# Shaping a minibinder against a GCN5-related N-acetyltransferase

The target is a GCN5-related N-acetyltransferase from Bacillales, or possibly one domain of it: MDSLNHSANIRIAINEHGDQGKGYGTEALVLMLGYGFGICNLHRIELNVFDFNEKAIRCYEKVGFQREGVQRDALFYNHQYHDSILMSMLQHEYRDRYVKQAES

The starting design is an 86-residue minibinder: SPRERLREAILDAAANGAPELFGPGLSFIDKVFGRDAAIDFLRELIERLRRRDQSDPDVREILRMAERNLRRAERGEPILLIPPRN

Modelled complex:
């Protein structure tokens, strides 16, 4: 019985020059969460996102990820250090947001 | 199948220049479906991106990242999602 250790970590670095999302990534990201939580029965999905990627952070928050912590100076890039932000979602949060609403 | 439906959704989003999905999508496929699936995904993504308008800087950036990661994946190296500095 190993329900509490079912987790996946996704490492993310995204271009500072990137365009703001047009919704394509949001839909596919929600499908990815549905596969992980629903089919793989993961309890938790987590990701790391670098602090300069504000568009991606907003996208992940919009989808339902919550910030949990910061890995200070985790990346040296463009002659300076950057933090990595840890974000996560739990299975029950996914179900409350996407499954229970769909029942109506 | 749910796996193929998910793969196609990730592929379509990344091919339309959605950088917020390329990293998470590739990482998920690599970790959950395995390295061979990641390689197959990258090859198809590169084909689709090469058919897109190359004047779009997001398309060019994702293409460069996809090409770099295909070479890394074929060599057994970890996925690298840090954008190239240029």
């Amino acid at each position: 019985m190993d329900s509490l250790n079912h987790s996946a970590n996704i490492r993310i670095a995204i271009n500072e020059h990137g365009d703001q999302g047009k919704g394509y990534g949001t839909e596919a990201l929600v499908l990815m969460l549905g596969y992980g939580f629903g089919i793989c029965n993961l309890h938790r999905i987590e990701l790391n996102v670098f602090d300069f990627n504000e568009k991606a952070i907003r996208c992940y928050e919009k989808v339902g990820f919550q910030r949990e912590g910061v890995q200070r100076d985790a990346l040296f890039y463009n002659h300076q250090y950057h933090d990595s932000i840890l974000m996560s979602m739990l299975q029950h949060e996914y179900r409350d947001r996407y499954v229970k609403q769909a029942e109506s | 199948s749910p796996r193929e439906r998910l793969r196609e959704a990730i592929l379509d989003a990344a091919a339309n220049g959605a950088p917020e999905l390329f990293g998470p999508g590739l990482s998920f496929i690599d970790k959950v479906f395995g390295r061979d699936a990641a390689i197959d995904f990258l090859r198809e993504l590169i084909e689709r991106l090469r058919r897109r308008d190359q004047s779009d800087p997001d398309v060019r950036e994702i293409l460069r990242m996809a090409e770099r990661n295909l070479r890394r994946a074929e060599r057994g190296e970890p996925i690298l999602l840090i954008p190239p500095r240029n």

At the start, the binder's first two helices lie against a largely hydrophobic target helix bearing Ala28, Leu31, Met32, Tyr35 and Ile39. Beside it runs a target strand with Ile10 and Ile12, which the binder's tail also reaches.

Every structure and binding outcome here comes from prediction, and nothing has been measured. Each trial mutates the baseline, meaning the best design so far.

## The two helices and the tail

Q: Trial 1 combines Gly25Trp in binder helix 2 with Ile82Gly in the tail. The glycine grazes target Met32, and the isoleucine rests on target Leu75. Would the pair likely compromise the binder's hold?

A: Yes, severely, by prediction. No reliable bound arrangement emerges. Tryptophan may crowd the interface, or glycine may leave the tail unanchored.

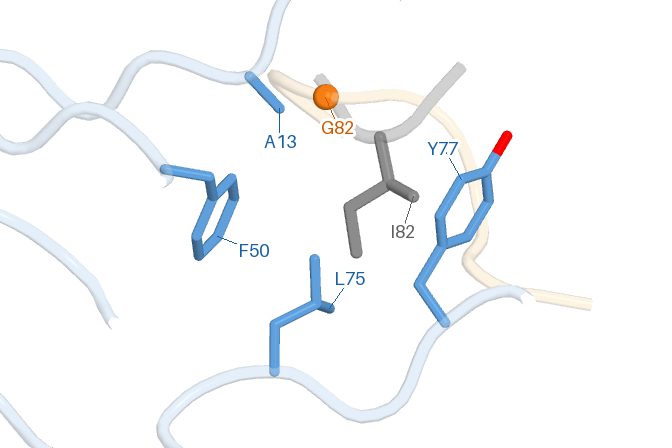
Ile82Gly, laid onto the earlier pose, near target Phe50, Leu75 and Tyr77, with the old side chain gray, the new one orange and target residues blue. The close-ups each come from a single predicted structure, whose polar contacts are dashed; some don't hold up in repeat predictions, and the text doesn't count them.

Q: Trial 2 makes Ile10Phe in binder helix 1, where the isoleucine meets target Met32. Does it help or hurt?

A: It helps predicted binding and becomes the baseline. Phenylalanine keeps Met32 and adds target Ala28, which also gains binder Ala9 while losing binder Leu21. In this setting, the ring plausibly covers more hydrophobic surface.

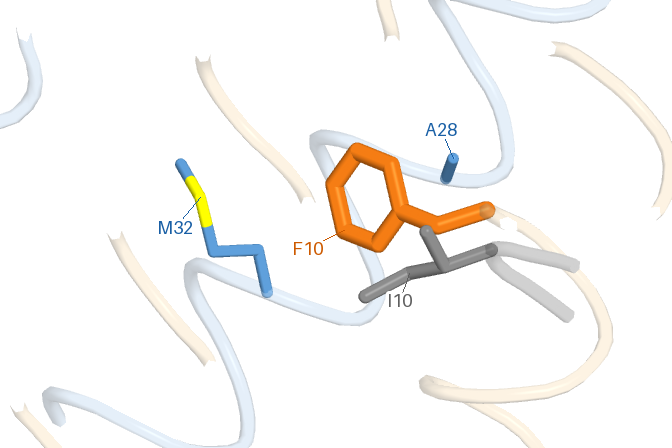
Ile10Phe beside target Ala28 and Met32.

Q: Trial 3 brings Asn16Thr, Ala18Lys and Leu81Lys. Binder Asn16 lies against target Tyr24, Ala18 brushes it, and Leu81 leans on target Arg11. How does binding shift, if at all?

A: Predicted binding shifts sharply downward, and the binder's placement becomes uncertain. Lysine beside Arg11 could bring charge repulsion, though any of the three may be responsible.

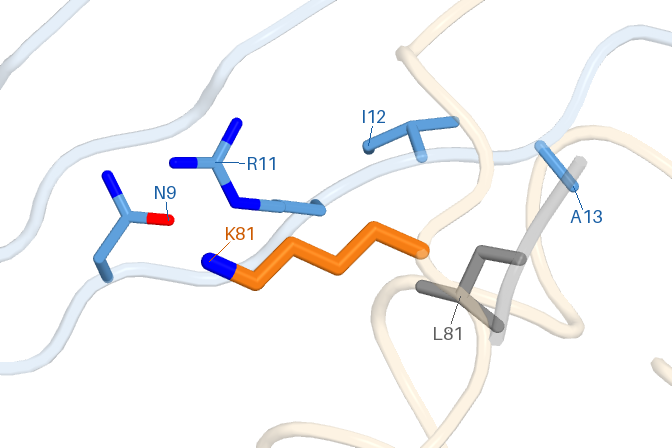
Leu81Lys, laid onto the earlier pose, near target Arg11 and Ile12.

Q: Trial 4 makes Pro2Val at the start of helix 1, where proline contacts target Tyr35 and Ile39. Is this variant worse at binding than the baseline?

A: Yes, it is predicted to be worse. Valine keeps both partners, so its own contacts do not explain the decline. Nearby, binder Leu6 loses target Leu31, perhaps because the helix sits differently.

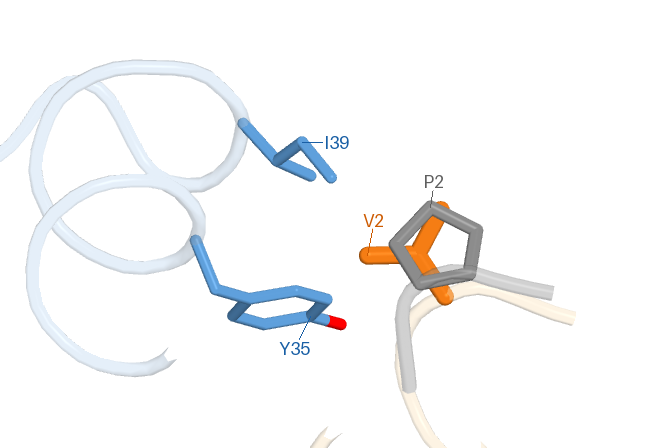
Pro2Val beside target Tyr35 and Ile39.

Q: Trial 5 combines Arg5Leu, Asn16Gln and Phe28Trp. Binder Arg5 skims target Leu31, Asn16 meets target Tyr24, and Phe28 nestles among target Ile10, Met32, Tyr35 and Gly36. Would these mutations likely weaken the hold?

A: Yes, the predicted loss is large, with no dependable pose. Tryptophan may be too bulky for the space over Gly36, but it is not tested alone.

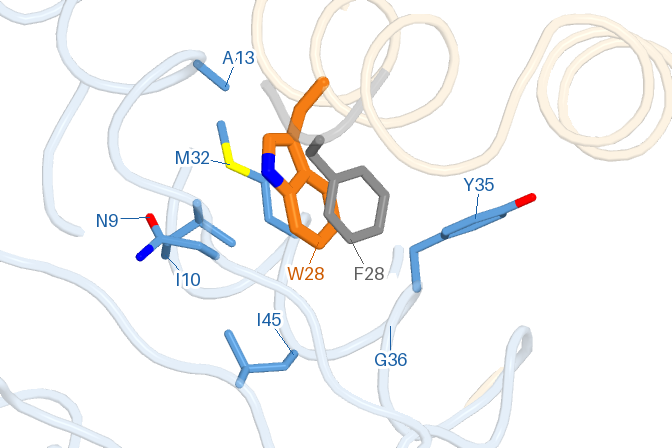
Phe28Trp among target residues including Ile10, Met32, Tyr35 and Gly36.

Q: Trial 6 makes Leu6Asn in helix 1, replacing a leucine that touches target Leu31, Met32 and Tyr35. Does it help or hurt?

A: It hurts predicted binding. The binder adopts a different pose, with asparagine against target Arg95. A polar amide probably suits the original oily patch poorly.

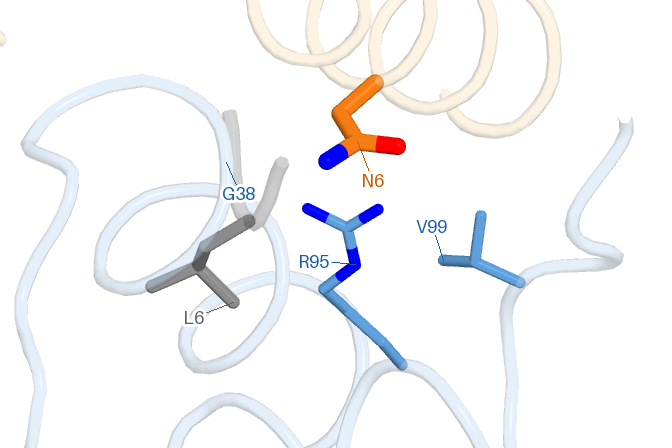
Leu6Asn near target Gly38, Arg95 and Val99, with the old binder laid onto the new pose.

Q: Trial 7 joins Leu6Phe, Gly23Glu and Leu81Met. Binder Leu6 occupies that same patch, Gly23 grazes target Ile10, and Leu81 meets target Arg11. Which way, if any, does binding move?

A: Far downward in the prediction, which finds no convincing complex. The ring may overfill the leucine's space, or glutamate may bring a charge too near hydrophobic surface.

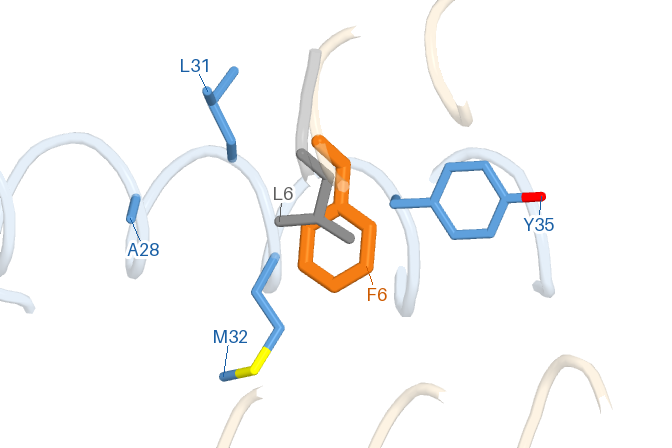
Leu6Phe beside target Ala28, Leu31, Met32 and Tyr35.

## Around the turn between the helices

Q: Trial 8 makes Ala18Gln in the binder's connecting loop, where alanine just reaches target Tyr24. Does this variant bind worse than the baseline?

A: No, it is predicted to bind better, and it is carried forward. Glutamine lightly touches target Gly23, Tyr24 and Gly25, while binder Leu6 loses target Leu31 and binder Ala13 loses Tyr24. A polar side chain may suit this backbone-rich loop, though the contacts hardly explain the gain.

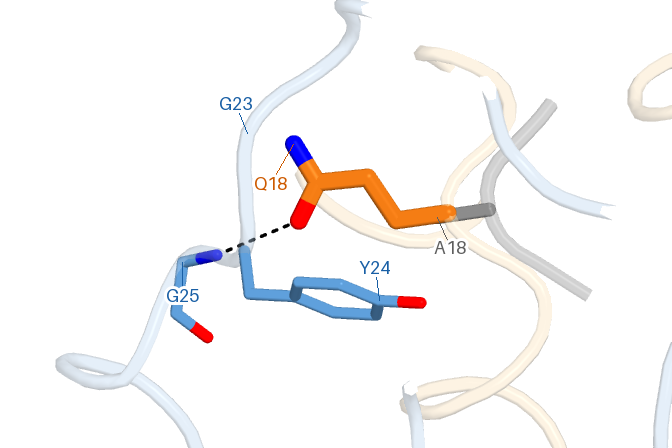
Ala18Gln beside target Gly23, Tyr24 and Gly25.

Q: Trial 9 combines Asn16Gln, Leu21Val and Arg85Glu. In this baseline, binder Asn16 brushes target Lys22, Leu21 rests on target Leu29, and Arg85 skims target Tyr77. Would the hold likely suffer?

A: Unlikely; it would probably tighten, and all three join the baseline. Valine settles on target Gly25, while Gln16 and Glu85 find no lasting partner. Binder Leu6 regains target Leu31, and binder Phe28 loses target Ile10. The shorter valine may let helix 2 sit closer, but the credit is shared.

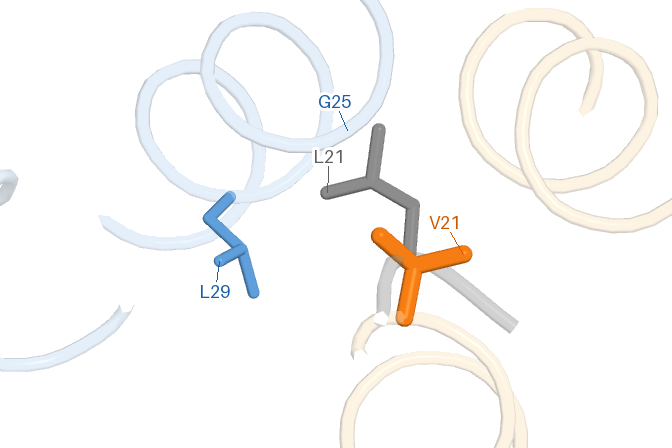
Leu21Val beside target Gly25 and Leu29.

Q: Trial 10 makes Phe10Val, Ala13Tyr and Phe28Met. Binder Phe10 covers target Ala28, Leu29 and Met32, Ala13 grazes target Gly25, and Phe28 contacts target Met32, Tyr35 and Gly36. Do they help or hurt?

A: They hurt predicted binding badly, and the pose changes. Valine keeps only Met32, tyrosine takes up Ala28 and Met32, and methionine meets target Met32, Leu42 and Ile45. Redistributing so much bulk probably spoils the original fit.

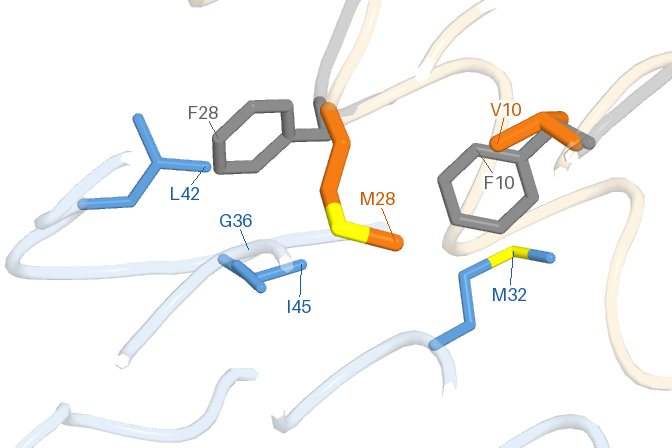
Phe28Met and Phe10Val near target Met32, Gly36, Leu42 and Ile45, with the old binder laid onto the new pose.

Q: Trial 11 brings Phe10Glu, Ala13Phe and Gln18Arg. Binder Phe10 and Ala13 begin as before, and Gln18 here hydrogen-bonds to the backbone of target Gly25. How does binding respond?

A: It shifts steeply downward in the prediction, again with a different pose. Glutamate touches target Gly34 and hydrogen-bonds to target Tyr94, phenylalanine skims target Leu31, and arginine forms a salt bridge with target Glu27. These polar links apparently cannot replace the lost hydrophobic fit.

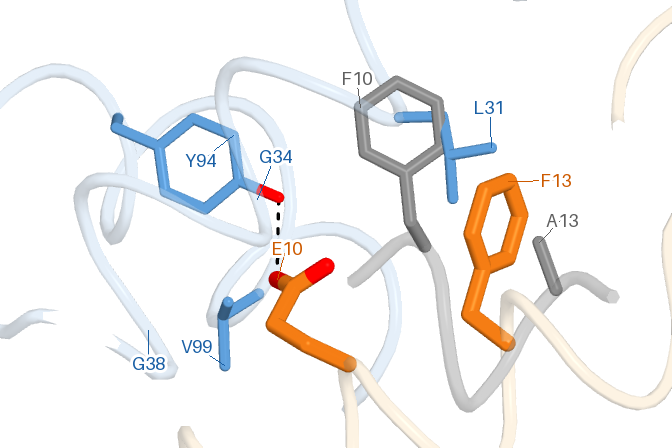
Phe10Glu and Ala13Phe near target Leu31, Gly34 and Tyr94, with the old binder laid onto the new pose.

## The rim and the Tyr35 patch

Q: Trial 12 makes Leu80Met in the tail, where leucine has no consistent target partner. Is the variant a worse binder than the baseline?

A: No, predicted binding is comparable, and the baseline stays. Methionine also stays clear of the target, which probably makes the swap unimportant.

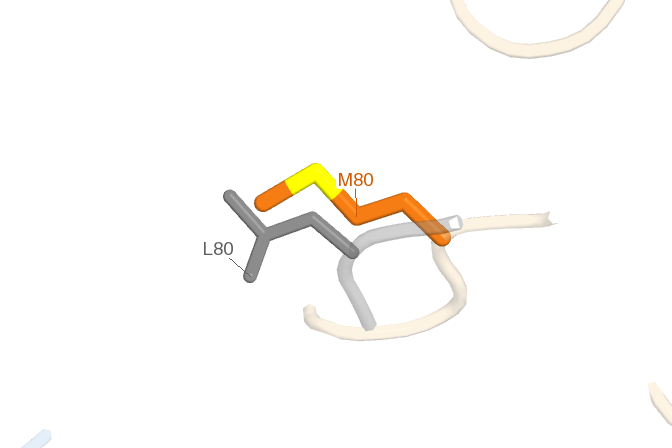
Leu80Met, with no target residue near enough to draw.

Q: Trial 13 pairs Arg5Leu with Gln16Glu in helix 1. The arginine brushes target Leu31, and the glutamine makes no persistent contact. Would they likely loosen the hold?

A: Unlikely; it probably stays about the same, and neither is kept. Leucine meets target Arg11 and glutamate meets target Tyr24, so added contacts need not improve a design.

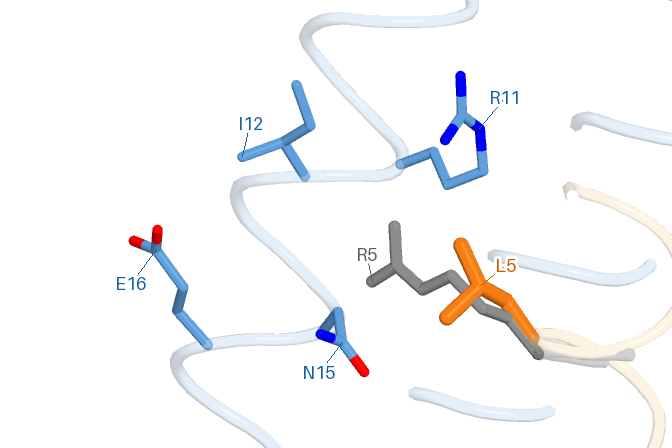
Arg5Leu near target Arg11, Ile12, Asn15 and Glu16.

Q: Trial 14 combines Ala13Ser and Phe33Lys. Binder Ala13 grazes target Gly25, and Phe33, in helix 2, lies against target Tyr35. Do they help or hurt?

A: They hurt predicted binding greatly. Serine brushes target Ala28, lysine disengages, and binder Glu20 loses target Cys59. Binder Arg3 gains a hydrogen bond to Tyr35, and binder Ser27 and Leu81 engage target Arg11, without compensating. Losing the aromatic partner of Tyr35 is a plausible cause, though serine may contribute.

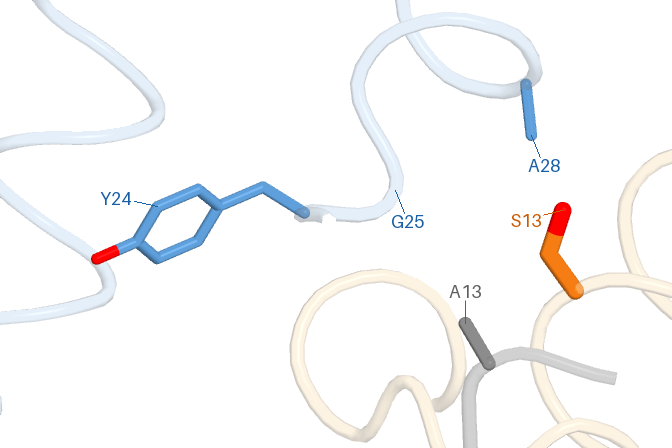
Ala13Ser beside target Tyr24, Gly25 and Ala28.

Q: Trial 15 makes Pro2Ala and Phe10Ile. Binder Pro2 touches target Tyr35 and Ile39, and Phe10 spans target Ala28, Leu29 and Met32. Does binding shift?

A: Predicted binding shifts upward, and both enter the baseline. Alanine keeps only Tyr35, and the restored isoleucine just reaches Ala28. However, binder Val21 gains Ala28 and binder Pro24 gains Met32. Smaller side chains may let helix 2 settle in, so the value of Phe10 may depend on its neighbours.

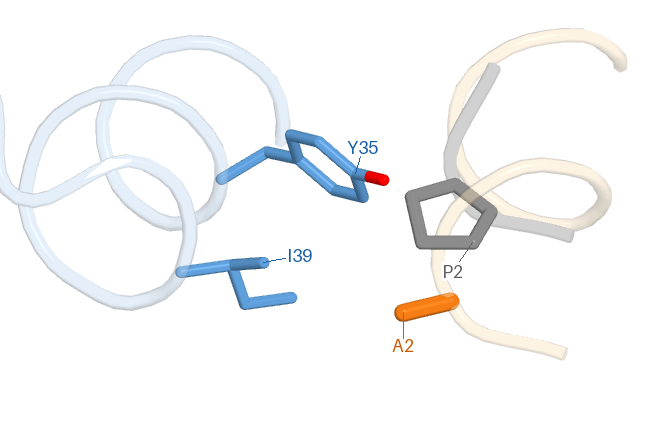
Pro2Ala beside target Tyr35 and Ile39.

Q: Trial 16 joins Arg3Phe, Ala9Ile and Leu81Glu. These binder positions rest on target Tyr35, Ala28 and Arg11, respectively. Is this variant worse than the baseline?

A: Yes, its predicted binding is far worse. Phenylalanine only skims Tyr35, isoleucine touches Ala28 and target Leu31, and glutamate fails to pair with Arg11. Binder Asp56 also loses its salt bridge to target Lys22. The bulkier isoleucine may push helix 1 outward, but its effect is not isolated.

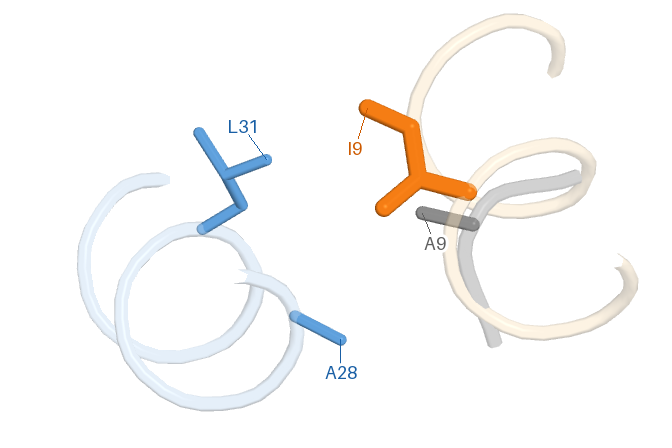
Ala9Ile beside target Ala28 and Leu31.

## The start of helix 2

Q: Trial 17 makes Glu20Tyr, Val21Thr and Pro24Ile. Binder Glu20 contacts target Ala56, Cys59 and Tyr60, with a backbone hydrogen bond to Tyr60. Val21 meets target Gly25 and Ala28, and Pro24 sits among target Ile10, Leu29, Met32 and Tyr60. Would the hold likely be compromised?

A: Yes, heavily, by prediction. Tyrosine only grazes target Gly18, Gly25 and Cys59, and threonine brushes Ala28. Isoleucine trades target Ile10 for Ile12, and binder Ile82 gains target Tyr77. The loosened contacts at positions 20 and 21 may outweigh that addition.

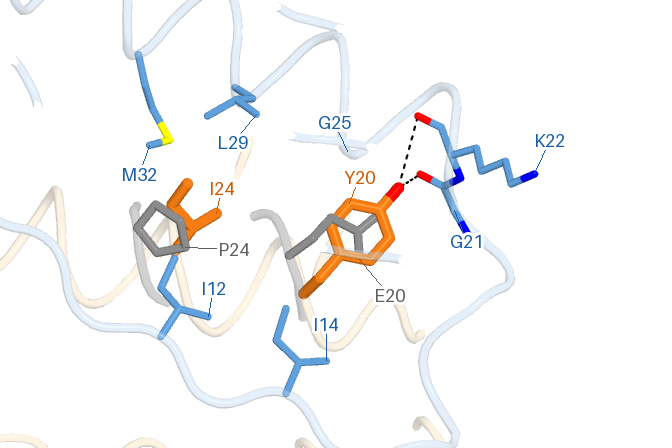
Glu20Tyr and Pro24Ile near target residues including Ile12, Gly25, Leu29 and Met32.

Q: Trial 18 pairs Gln18Gly with Pro24Leu. Binder Gln18 lightly touches target Gly23, Tyr24 and Gly25, and Pro24 occupies the pocket just described. Do they help or hurt?

A: They hurt predicted binding considerably. Glycine loses touch, and leucine contacts target Ile10, Ile12, Leu29 and Met32. Binder Ile82 again gains target Tyr77, but positions 20 and 24 both lose Tyr60. Leucine may displace the helix, or glycine may slacken the turn.

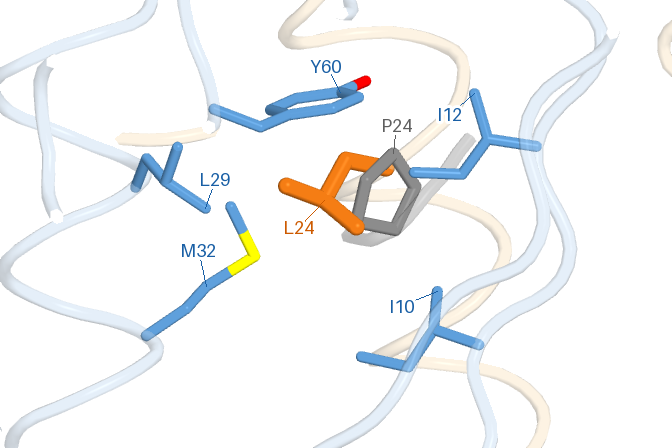
Pro24Leu among target Ile10, Ile12, Leu29, Met32 and Tyr60.

## What this target wants

The best design comes from trial 15 and carries Pro2Ala, Asn16Gln, Ala18Gln, Leu21Val and Arg85Glu. It is predicted to bind far better than the start, with a confidently modelled interface.

Its sequence is: SARERLREAILDAAAQGQPEVFGPGLSFIDKVFGRDAAIDFLRELIERLRRRDQSDPDVREILRMAERNLRRAERGEPILLIPPEN

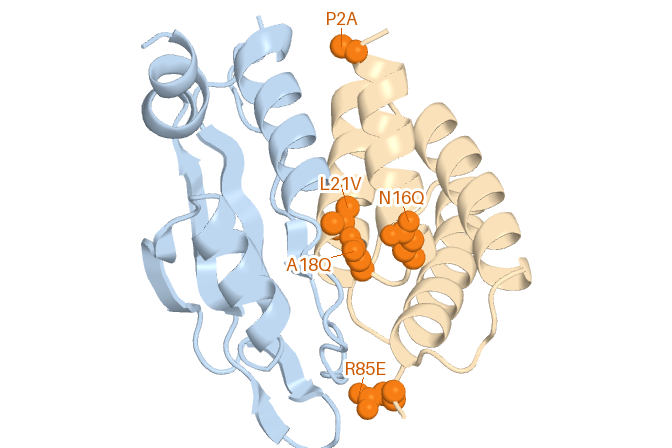
The final complex, with the target pale blue, the binder pale orange and side chains that differ from the start as orange spheres.

The predictions favor closely fitted hydrophobic side chains over target Leu31, Met32 and Tyr35: leucine at binder position 6 and phenylalanine at 28 and 33. Position 10 accommodates isoleucine or phenylalanine, depending on context. Compact binder residues line the rest, with Ala2 at target Tyr35, Ala9 and Val21 at target Ala28, and Pro24 between target Met32 and Tyr60.

Around this core, the favored design has glutamine at 18, Glu20 against target Tyr60, and Asp56 and Asp58 paired with target Lys22. Its tail lays Leu81 on target Arg11 and Ile82 on target Phe50 and Leu75.

The predictions disfavor asparagine at binder position 6 and valine at 2. They also caution against charges at 10, 33 and 81 and extra bulk at 9, 13, 24 and 28, although those warnings rest on combined mutations.